# Antibody Fv variants against a Mop domain-containing protein

The starting design was an antibody Fv modelled against a Mop domain-containing protein, with its binding loops gathered around a short target loop and the strands on either side. All structures here were computed, and every shift in binding is a prediction, with no measurement behind it.

Target sequence: MEMQISGRNKIPGKITEIVVGDVMAKVVMEGPGGTELVAVITSDAVKELGLSVGKEVQALIKATEIMVIAK

Starting design: VH: QVQLVQSGAEVKKPGSSVKVSCKASGGKSTFYADSWVRQAPGQGLEYLGEVLPDIGIINYNKKFKGRVTITADKSTSTAYMELSSLRSEDTAVYYCAREEFTRDINAGSSEYWGQGTMVTVSS VL: DVVMTQSPLSLPVTLGQPASISCRSSQSLLDSDIGVSLNWFQQRPGQSPRRLIYKISNRASGVPDRFSGSGSGTDFTLKISRVEAEDVGVYYCMQQTVHTQTFGQGTKLEIK

This is the structural model for those sequences.
Amino acid sequence: MEMQISGRNKIPGKITEIVVGDVMAKVVMEGPGGTELVAVITSDAVKELGLSVGKEVQALIKATEIMVIAK
Amino acid sequence: QVQLVQSGAEVKKPGSSVKVSCKASGGKSTFYADSWVRQAPGQGLEYLGEVLPDIGIINYNKKFKGRVTITADKSTSTAYMELSSLRSEDTAVYYCAREEFTRDINAGSSEYWGQGTMVTVSS
Amino acid sequence: DVVMTQSPLSLPVTLGQPASISCRSSQSLLDSDIGVSLNWFQQRPGQSPRRLIYKISNRASGVPDRFSGSGSGTDFTLKISRVEAEDVGVYYCMQQTVHTQTFGQGTKLEIK
């Protein structure tokens, strides 16, 4: 078994809302099982990636940015 | 159209604290950033920090090292800025400003400013 | 912190003539993710500041087209093609690329 190097996590989602400011944008996505995913990215990235409501995307998360809450 | 109305002028002694409020009316957006900027008499503008209430993010100017506390109440569309351990050099007009984000990705966001709150720190 | 340096600090201008204000940053304002967020504000006497230009060259809503911004890297310019009496006030550049946001020291535009 080759060791997996965790550099990022990719979660499929469908964009449900985009709002933009000068620098930042909020992108809301529906992920697996109807889970809501919220990202804050640059407003330029919204334009450069051609994001729009209804678009199928992946939420990319660095492994170091995921936190685990125990029951 | 958004109007930002700030609380009234205050006179404070050194070592005390002041809390300035900024209430927005007329806003349509639930996603916005409220910033605080001050201006000492005859001086330029200085950024204090900001809050994005929808996502719970607060950013501070590190120069103030914990003397500034920014909070927000989403239900009343009101932001607050508290400055503690006041010194005479904190005498300034304190402004709030709001950037309302827009669903129109090709338009610029809207920016609004409060009328300013004079805080005088005198011994 | 990024230091924003404006010149001139005082700018007397004859009505109808062009004006130019320079803003220089202590480090490059280019960010690979957000580009450059360099803004210009106008503060008329006795009033709150008002945004004129965002992201170097975009005019905010309601700002006359005699105002224009340009620049890149560390050097930015606000130009007024024909100064009008209502343009009297103090102009500030402000960078929002690098936290913490910082303003230039201001340029006071006066008519004479």
């Amino acid at each position: 078994m080759e060791m997996q190097i965790s550099g990022r996590n990719k979660i499929p989602g469908k964009i449900t809302e985009i709002v933009v400011g000068d620098v930042m944008a909020k992108v809301v996505m529906e992920g697996p099982g109807g889970t809501e995913l919220v990202a804050v990215i640059t407003s330029d990235a919204v334009k450069e990636l051609g994001l729009s409501v209804g678009k199928e995307v992946q939420a990319l998360i660095k492994a170091t940015e995921i936190m685990v809450i125990a029951k | 159209q958004v109007q930002l109305v700030q609380s009234g002028a205050e006179v404070k002694k050194p070592g005390s604290s002041v809390k300035v409020s900024c209430k927005a009316s007329g806003g349509k957006s639930t996603f916005y950033a409220d910033s605080w900027v001050r201006q000492a008499p005859g001086q330029g503008l200085e950024y204090l920090g900001e809050v994005l209430p929808d996502i719970g993010i607060i950013n501070y100017n590190k120069k103030f090292k914990g003397r500034v506390t920014i909070t927000a109440d989403k239900s009343t569309s009101t932001a607050y800025m508290e400055l503690s351990s006041l010194r005479s050099e904190d005498t300034a007009v304190y402004y709030c400003a709001r950037e309302e984000f827009t669903r129109d990705i090709n338009a610029g966001s809207s920016e609004y400013w409060g009328q300013g709150t004079m805080v005088t720190v005198s011994s | 912190d990024v230091v924003m340096t404006q010149s001139p600090l005082s700018l007397p201008v004859t009505l109808g003539q062009p004006a130019s204000i320079s803003c220089r940053s202590s480090q490059s304002l280019l960010d690979s993710d957000i580009g450059v967020s360099l803004n210009w504000f106008q503060q008329r006497p006795g009033q709150s500041p008002r945004r004129l230009i965002y992201k170097i060259s975009n005019r905010a809503s309601g700002v006359p087209d005699r105002f224009s911004g340009s620049g890149s890297g560390t050097d930015f310019t606000l130009k007024i093609s024909r100064v009008e009496a209502e343009d009297v006030g103090v102009y500030y550049c402000m960078q929002q690329t690098v936290h913490t946001q910082t303003f230039g020291q201001g340029t006071k535009l006066e008519i004479k």

Residues are numbered sequentially along each chain, not by an antibody scheme. The target loop ran from G21 through D22 to V23, and the heavy chain covered the strands beside it. In CDR-H3, heavy-chain F101 lay across target V19, V20, G21 and M24, while heavy-chain T102 paired its backbone with that of target V20. Heavy-chain F31 rested on target V19 and K26, and heavy-chain L52 on target M24. Salt bridges joined heavy-chain D54 to target K26 and heavy-chain R103 to target E17.

The light chain met the loop itself and the start of a nearby helix. Light-chain I34 and Q96 sat against target V23, and light-chain R51 and K55 formed salt bridges with target D22 and D44, respectively. Heavy-chain E99 hydrogen-bonded to the backbone of target D22, with the two acidic side chains close together. Each candidate was compared with the parent sequence, meaning the best design up to that point.

1. Heavy-chain I55V, in CDR-H2, came out about level with the parent sequence in the prediction. The isoleucine had only grazed target V40, whereas the valine settled against it, as did heavy-chain I57. Trimming a carbon appeared to adjust the fit on this hydrophobic patch without a net benefit, and the substitution was not kept.

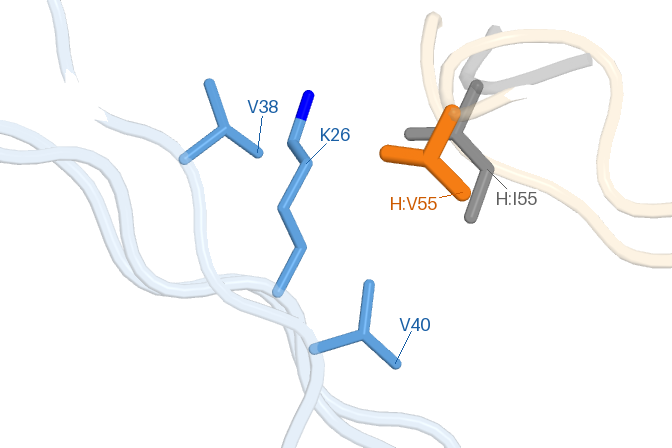
Heavy-chain I55V near target K26, V38 and V40, with the old side chain in gray, the new one in orange and the target residues in blue. Throughout, dashed lines are the polar contacts of just the one model drawn; the text follows the consensus of the predictions, so the two can differ.

2. Heavy-chain T102Y, in CDR-H3, gave a large predicted loss. Threonine had made the backbone hydrogen bond to target V20, and with tyrosine the Fv could not be placed reliably on the target. A bulky ring may be hard to accommodate where two backbones run so close, although there was no trustworthy structure in which to check this.

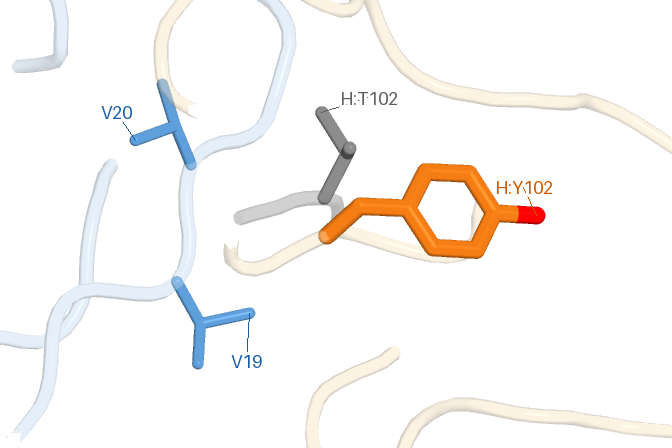
Heavy-chain T102Y with target V19 and V20.

3. With heavy-chain N106L, further along CDR-H3, the candidate fell far behind in the prediction. The asparagine had merely brushed target K47, and the leucine variant had no dependable binding geometry. So faint a contact does not explain the result. One possibility is that the small polar side chain helped the antibody loop hold its shape.

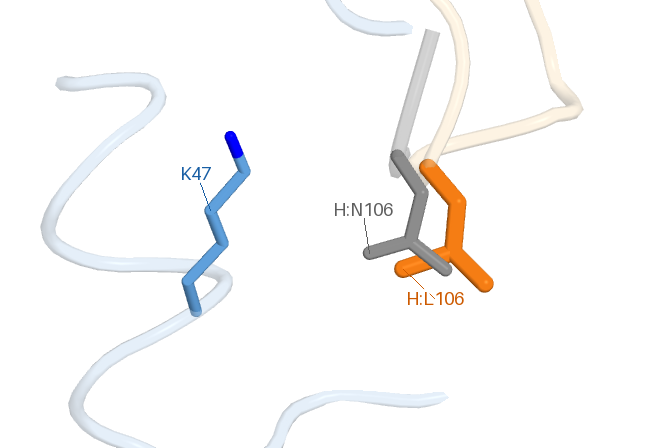
Heavy-chain N106L beside target K47.

4. Light-chain D33Y, in CDR-L1, also brought a large predicted loss. The aspartate had been linked to target T42 by a backbone hydrogen bond, and after the substitution the placement of the Fv was uncertain. Aspartate often stabilizes turns, so a large aromatic residue may have disturbed the loop that presented this contact. The starting design remained the parent sequence.

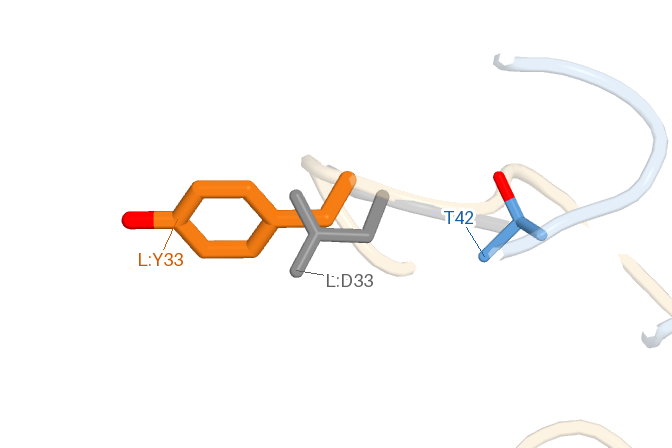
Light-chain D33Y near target T42, with the variant superimposed on the earlier design's pose.

5. Light-chain V98P, in CDR-L3, produced a large predicted gain. Valine had made no lasting contact with the target, but proline sat against target V23 and M24. The surroundings of target D22 changed too: it gained hydrogen bonds from light-chain S37 and N39 and was no longer close to the like charge of heavy-chain E99. Its hydrogen bond with heavy-chain S109 was lost, as was the packing of light-chain I34 on target T42. Proline offers a nonpolar ring on a restrained backbone, which plausibly seated the target loop better against the light chain. This candidate became the parent sequence.

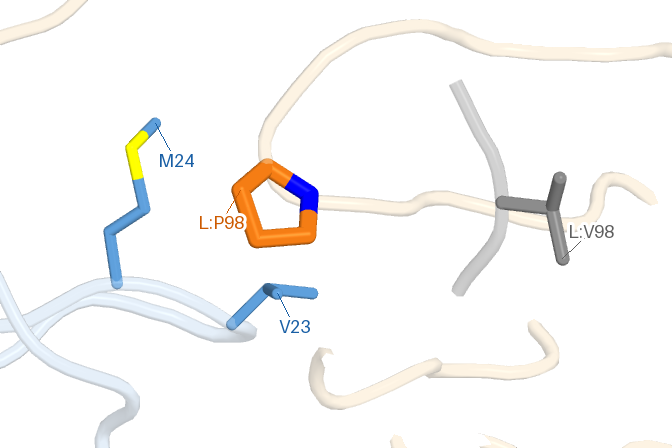
Light-chain V98P with target V23 and M24, the old binder superimposed on the new pose.

6. Heavy-chain F101M, in CDR-H3, came out behind in the prediction. Phenylalanine had spanned target V19, V20, G21 and M24, while methionine held only V20 and G21. Around target D22, the hydrogen bonds from light-chain S37 and N39 disappeared, the one from heavy-chain S109 returned, and the charge of heavy-chain E99 drew close again. A flexible chain seemed a poor replacement for a broad, rigid ring on this surface.

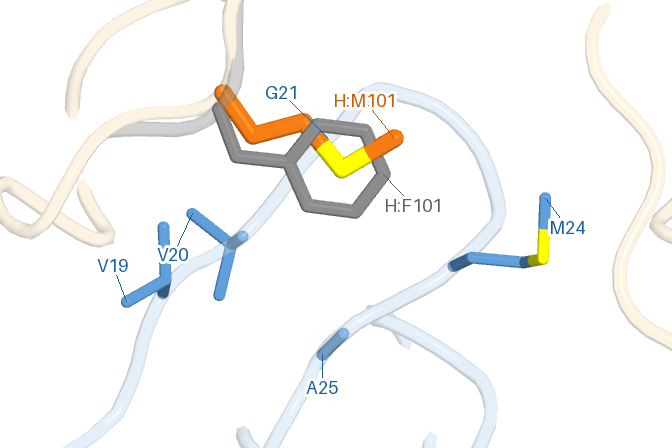
Heavy-chain F101M against target V19, V20, G21, M24 and A25.

7. Heavy-chain K28T and I55V, made together, gave a predicted gain. Position 28, in CDR-H1, had no persistent target contact as either lysine or threonine. Heavy-chain I55 already lay against target V40 in this parent sequence; valine kept that contact, and heavy-chain I57 joined it. The added packing may have helped, but I55V alone had been neutral in the starting design and K28T was never tried alone, so neither can take the credit. Both substitutions were carried forward.

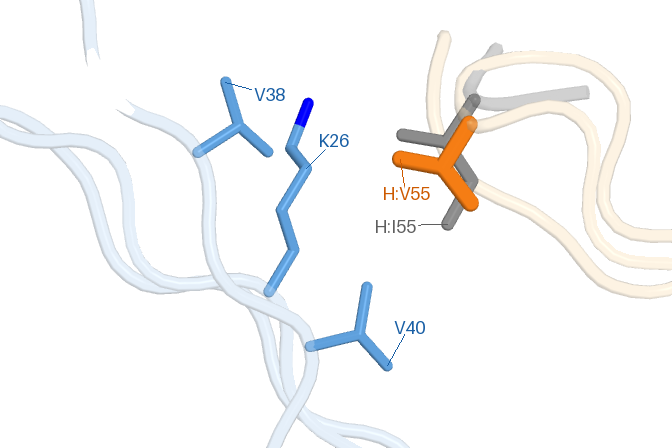
Heavy-chain I55V alongside target K26, V38 and V40.

8. The CDR-H2 pair of heavy-chain E50D and L52I led to a predicted loss. Leucine had pressed against target M24 and glutamate had just reached it, but neither replacement stayed in contact with the target. Light-chain P98 regained a contact with target V23 that had lapsed in the parent sequence, yet this did not compensate. The shorter acid and the differently branched isoleucine probably left the methionine less well covered, though their effects could not be separated.

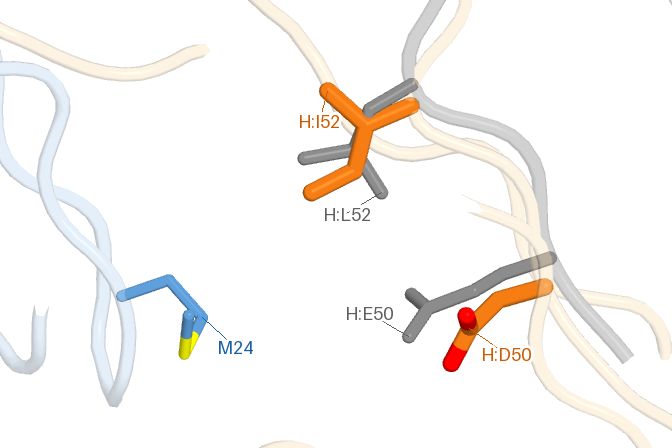
Heavy-chain L52I and E50D around target M24.

9. Heavy-chain F101L put the candidate far behind in the prediction. In the parent sequence the ring covered target V19, V20, G21, M24 and A25. Leucine retained V19, V20 and G21 but missed M24 and A25, and light-chain P98 shifted from target M24 to V23. Both leucine and methionine therefore lost target M24, suggesting that hydrophobicity alone was insufficient and that this position needed to span the strands on both sides of the target loop.

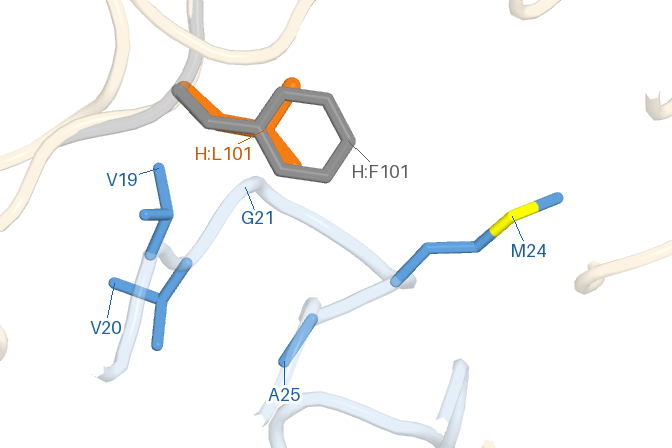
Heavy-chain F101L with target V19, V20, G21, M24 and A25.

10. A predicted loss followed heavy-chain T102K. Lysine preserved the backbone hydrogen bond to target V20, and nothing changed elsewhere, so the contacts offer no explanation. Threonine branches close to the backbone and favors an extended conformation, which may have suited this strand-like pairing better than either lysine or tyrosine did.

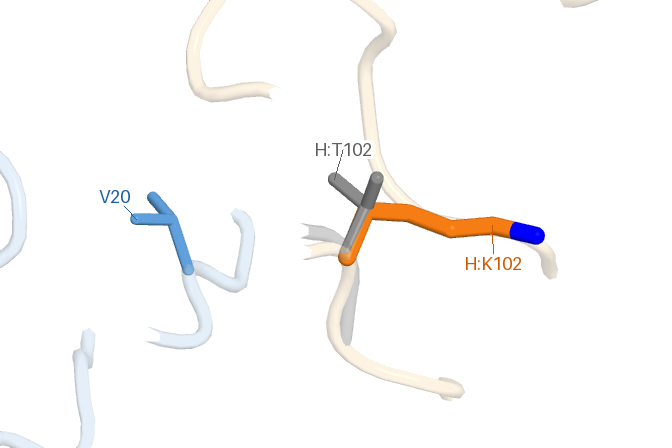
Heavy-chain T102K next to target V20.

11. Heavy-chain T102V combined with light-chain S37N came out behind in the prediction. Valine also kept the backbone bond to target V20. In CDR-L1, serine had only lightly touched target D22 and V23 in this parent sequence, whereas asparagine leaned on V23; heavy-chain S109 also recovered its hydrogen bond to target D22. These contacts do not account for the loss. Since valine shares threonine's branching, the missing hydroxyl could have mattered, but the larger light-chain residue could equally have been responsible.

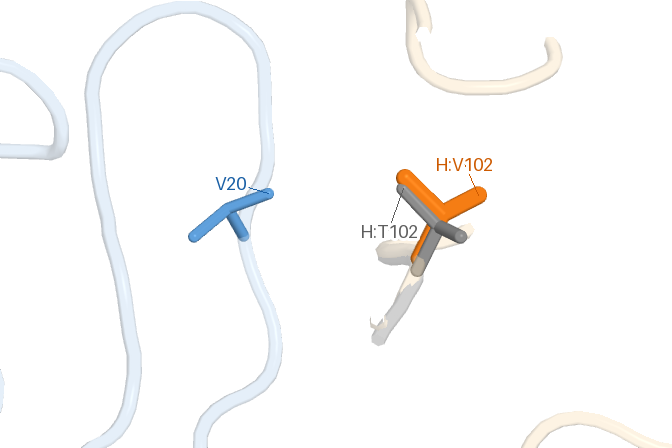
Heavy-chain T102V next to target V20.

12. Heavy-chain F31S, in CDR-H1, resulted in a large predicted loss. Phenylalanine had covered target V19 and K26, and serine reached only V19. New contacts appeared between heavy-chain V55 and target K26, heavy-chain S109 and target D22, and light-chain K55 and target S43, without making up the difference. The ring had probably been burying the target's valine and the aliphatic stem of its lysine, which a small polar side chain could not do.

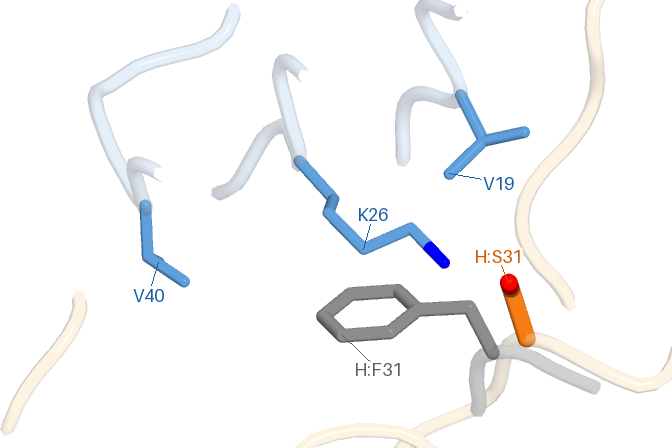
Heavy-chain F31S near target V19, K26 and V40.

13. Heavy-chain L52F and V55F together left the candidate behind in the prediction. The ring at position 52 still met target M24, and the one at 55 touched target K26 as well as V40. Light-chain P98 picked up target V23, but heavy-chain I57 lost its hold on target V40. Two larger side chains may have crowded CDR-H2, although the cost could not be assigned to either one.

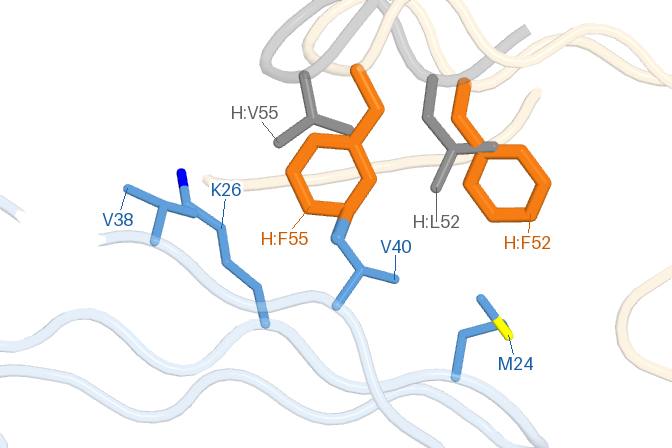
Heavy-chain V55F and L52F with target M24, K26, V38 and V40.

14. Light-chain Q96H, in CDR-L3, came out ahead in the prediction. Glutamine had simply rested on target V23. Histidine kept that contact while also packing against target D22 and hydrogen-bonding to it, and light-chain P98 again met target V23. An imidazole combines a flat face with a hydrogen-bond donor, a likely match for an acidic residue next to a hydrophobic one. The substitution joined the parent sequence.

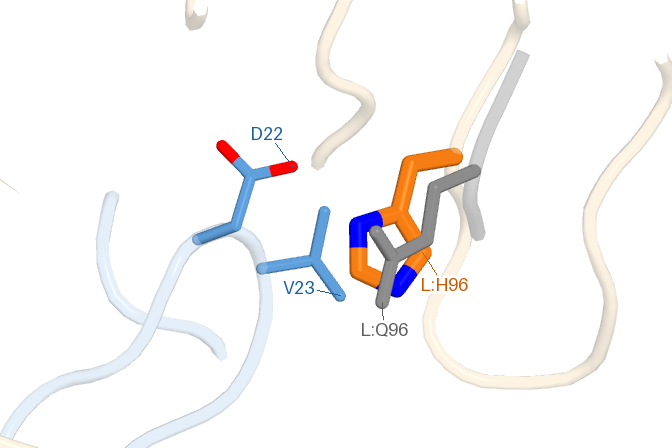
Light-chain Q96H beside target D22 and V23.

15. Heavy-chain F31Y gave a large predicted loss. Tyrosine retained the packing on target V19 and K26, extended it to E17, and hydrogen-bonded to E17 and K26. Heavy-chain V55, R103 and S109 also gained contacts with target K26, V19 and G21, respectively. The richer interface leaves the outcome unexplained. Perhaps the hydroxyl was costly to bury, or it interfered with charged target residues that already had salt-bridge partners. Phenylalanine was retained.

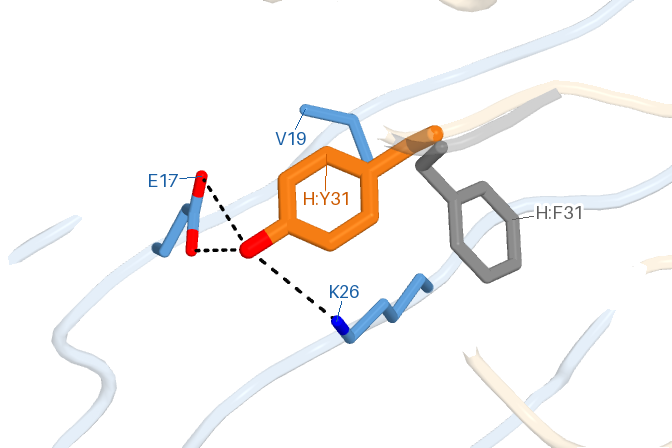
Heavy-chain F31Y with target E17, V19 and K26.

The best design overall was candidate 14, which carried heavy-chain K28T and I55V with light-chain Q96H and V98P. It came out far ahead of the starting design in the prediction, and its interface was modelled with confidence.

Final design: VH: QVQLVQSGAEVKKPGSSVKVSCKASGGTSTFYADSWVRQAPGQGLEYLGEVLPDVGIINYNKKFKGRVTITADKSTSTAYMELSSLRSEDTAVYYCAREEFTRDINAGSSEYWGQGTMVTVSS VL: DVVMTQSPLSLPVTLGQPASISCRSSQSLLDSDIGVSLNWFQQRPGQSPRRLIYKISNRASGVPDRFSGSGSGTDFTLKISRVEAEDVGVYYCMQHTPHTQTFGQGTKLEIK

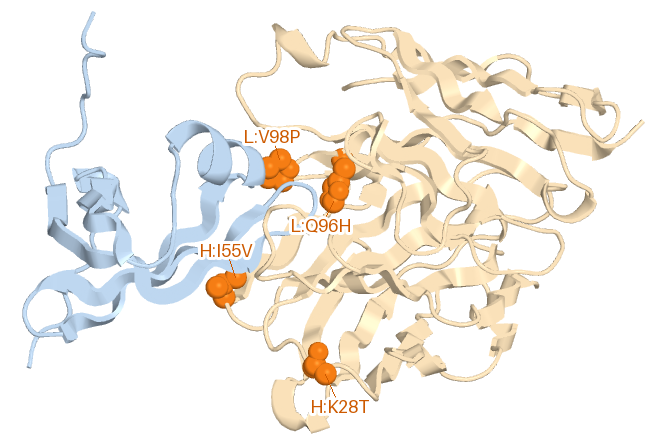
The whole final complex, with the target in pale blue, the Fv in pale orange and the side chains that differ from the starting design as orange spheres.

Against this target, the predictions favored hydrophobic cover over the strands and hydrogen-bond donors around the acidic loop. On the strands, that meant phenylalanine at heavy-chain 101, reaching from target V19 across to M24, and phenylalanine at heavy-chain 31, over target V19 and K26. Medium-sized aliphatic residues completed the surface, with heavy-chain L52 on target M24 and heavy-chain V55 and I57 on target V40. Threonine was preferred at heavy-chain 102, where the backbone paired with target V20.

At the loop, the predictions favored a compact proline at light-chain 98 against target V23 and M24, and histidine at light-chain 96, which joined light-chain S37 and N39 in hydrogen-bonding to target D22. Complementary charges lined the edge, with heavy-chain D54, heavy-chain R103 and light-chain K55 facing target K26, E17 and D44, though these were never varied.

The predictions argued against replacing either phenylalanine, even with a close relative, and against paired CDR-H2 changes that uncovered target M24 or added aromatic bulk. They also disfavored tyrosine at heavy-chain 102 or light-chain 33 and leucine at heavy-chain 106, positions where the original small polar residues fared far better despite making only backbone or glancing contacts.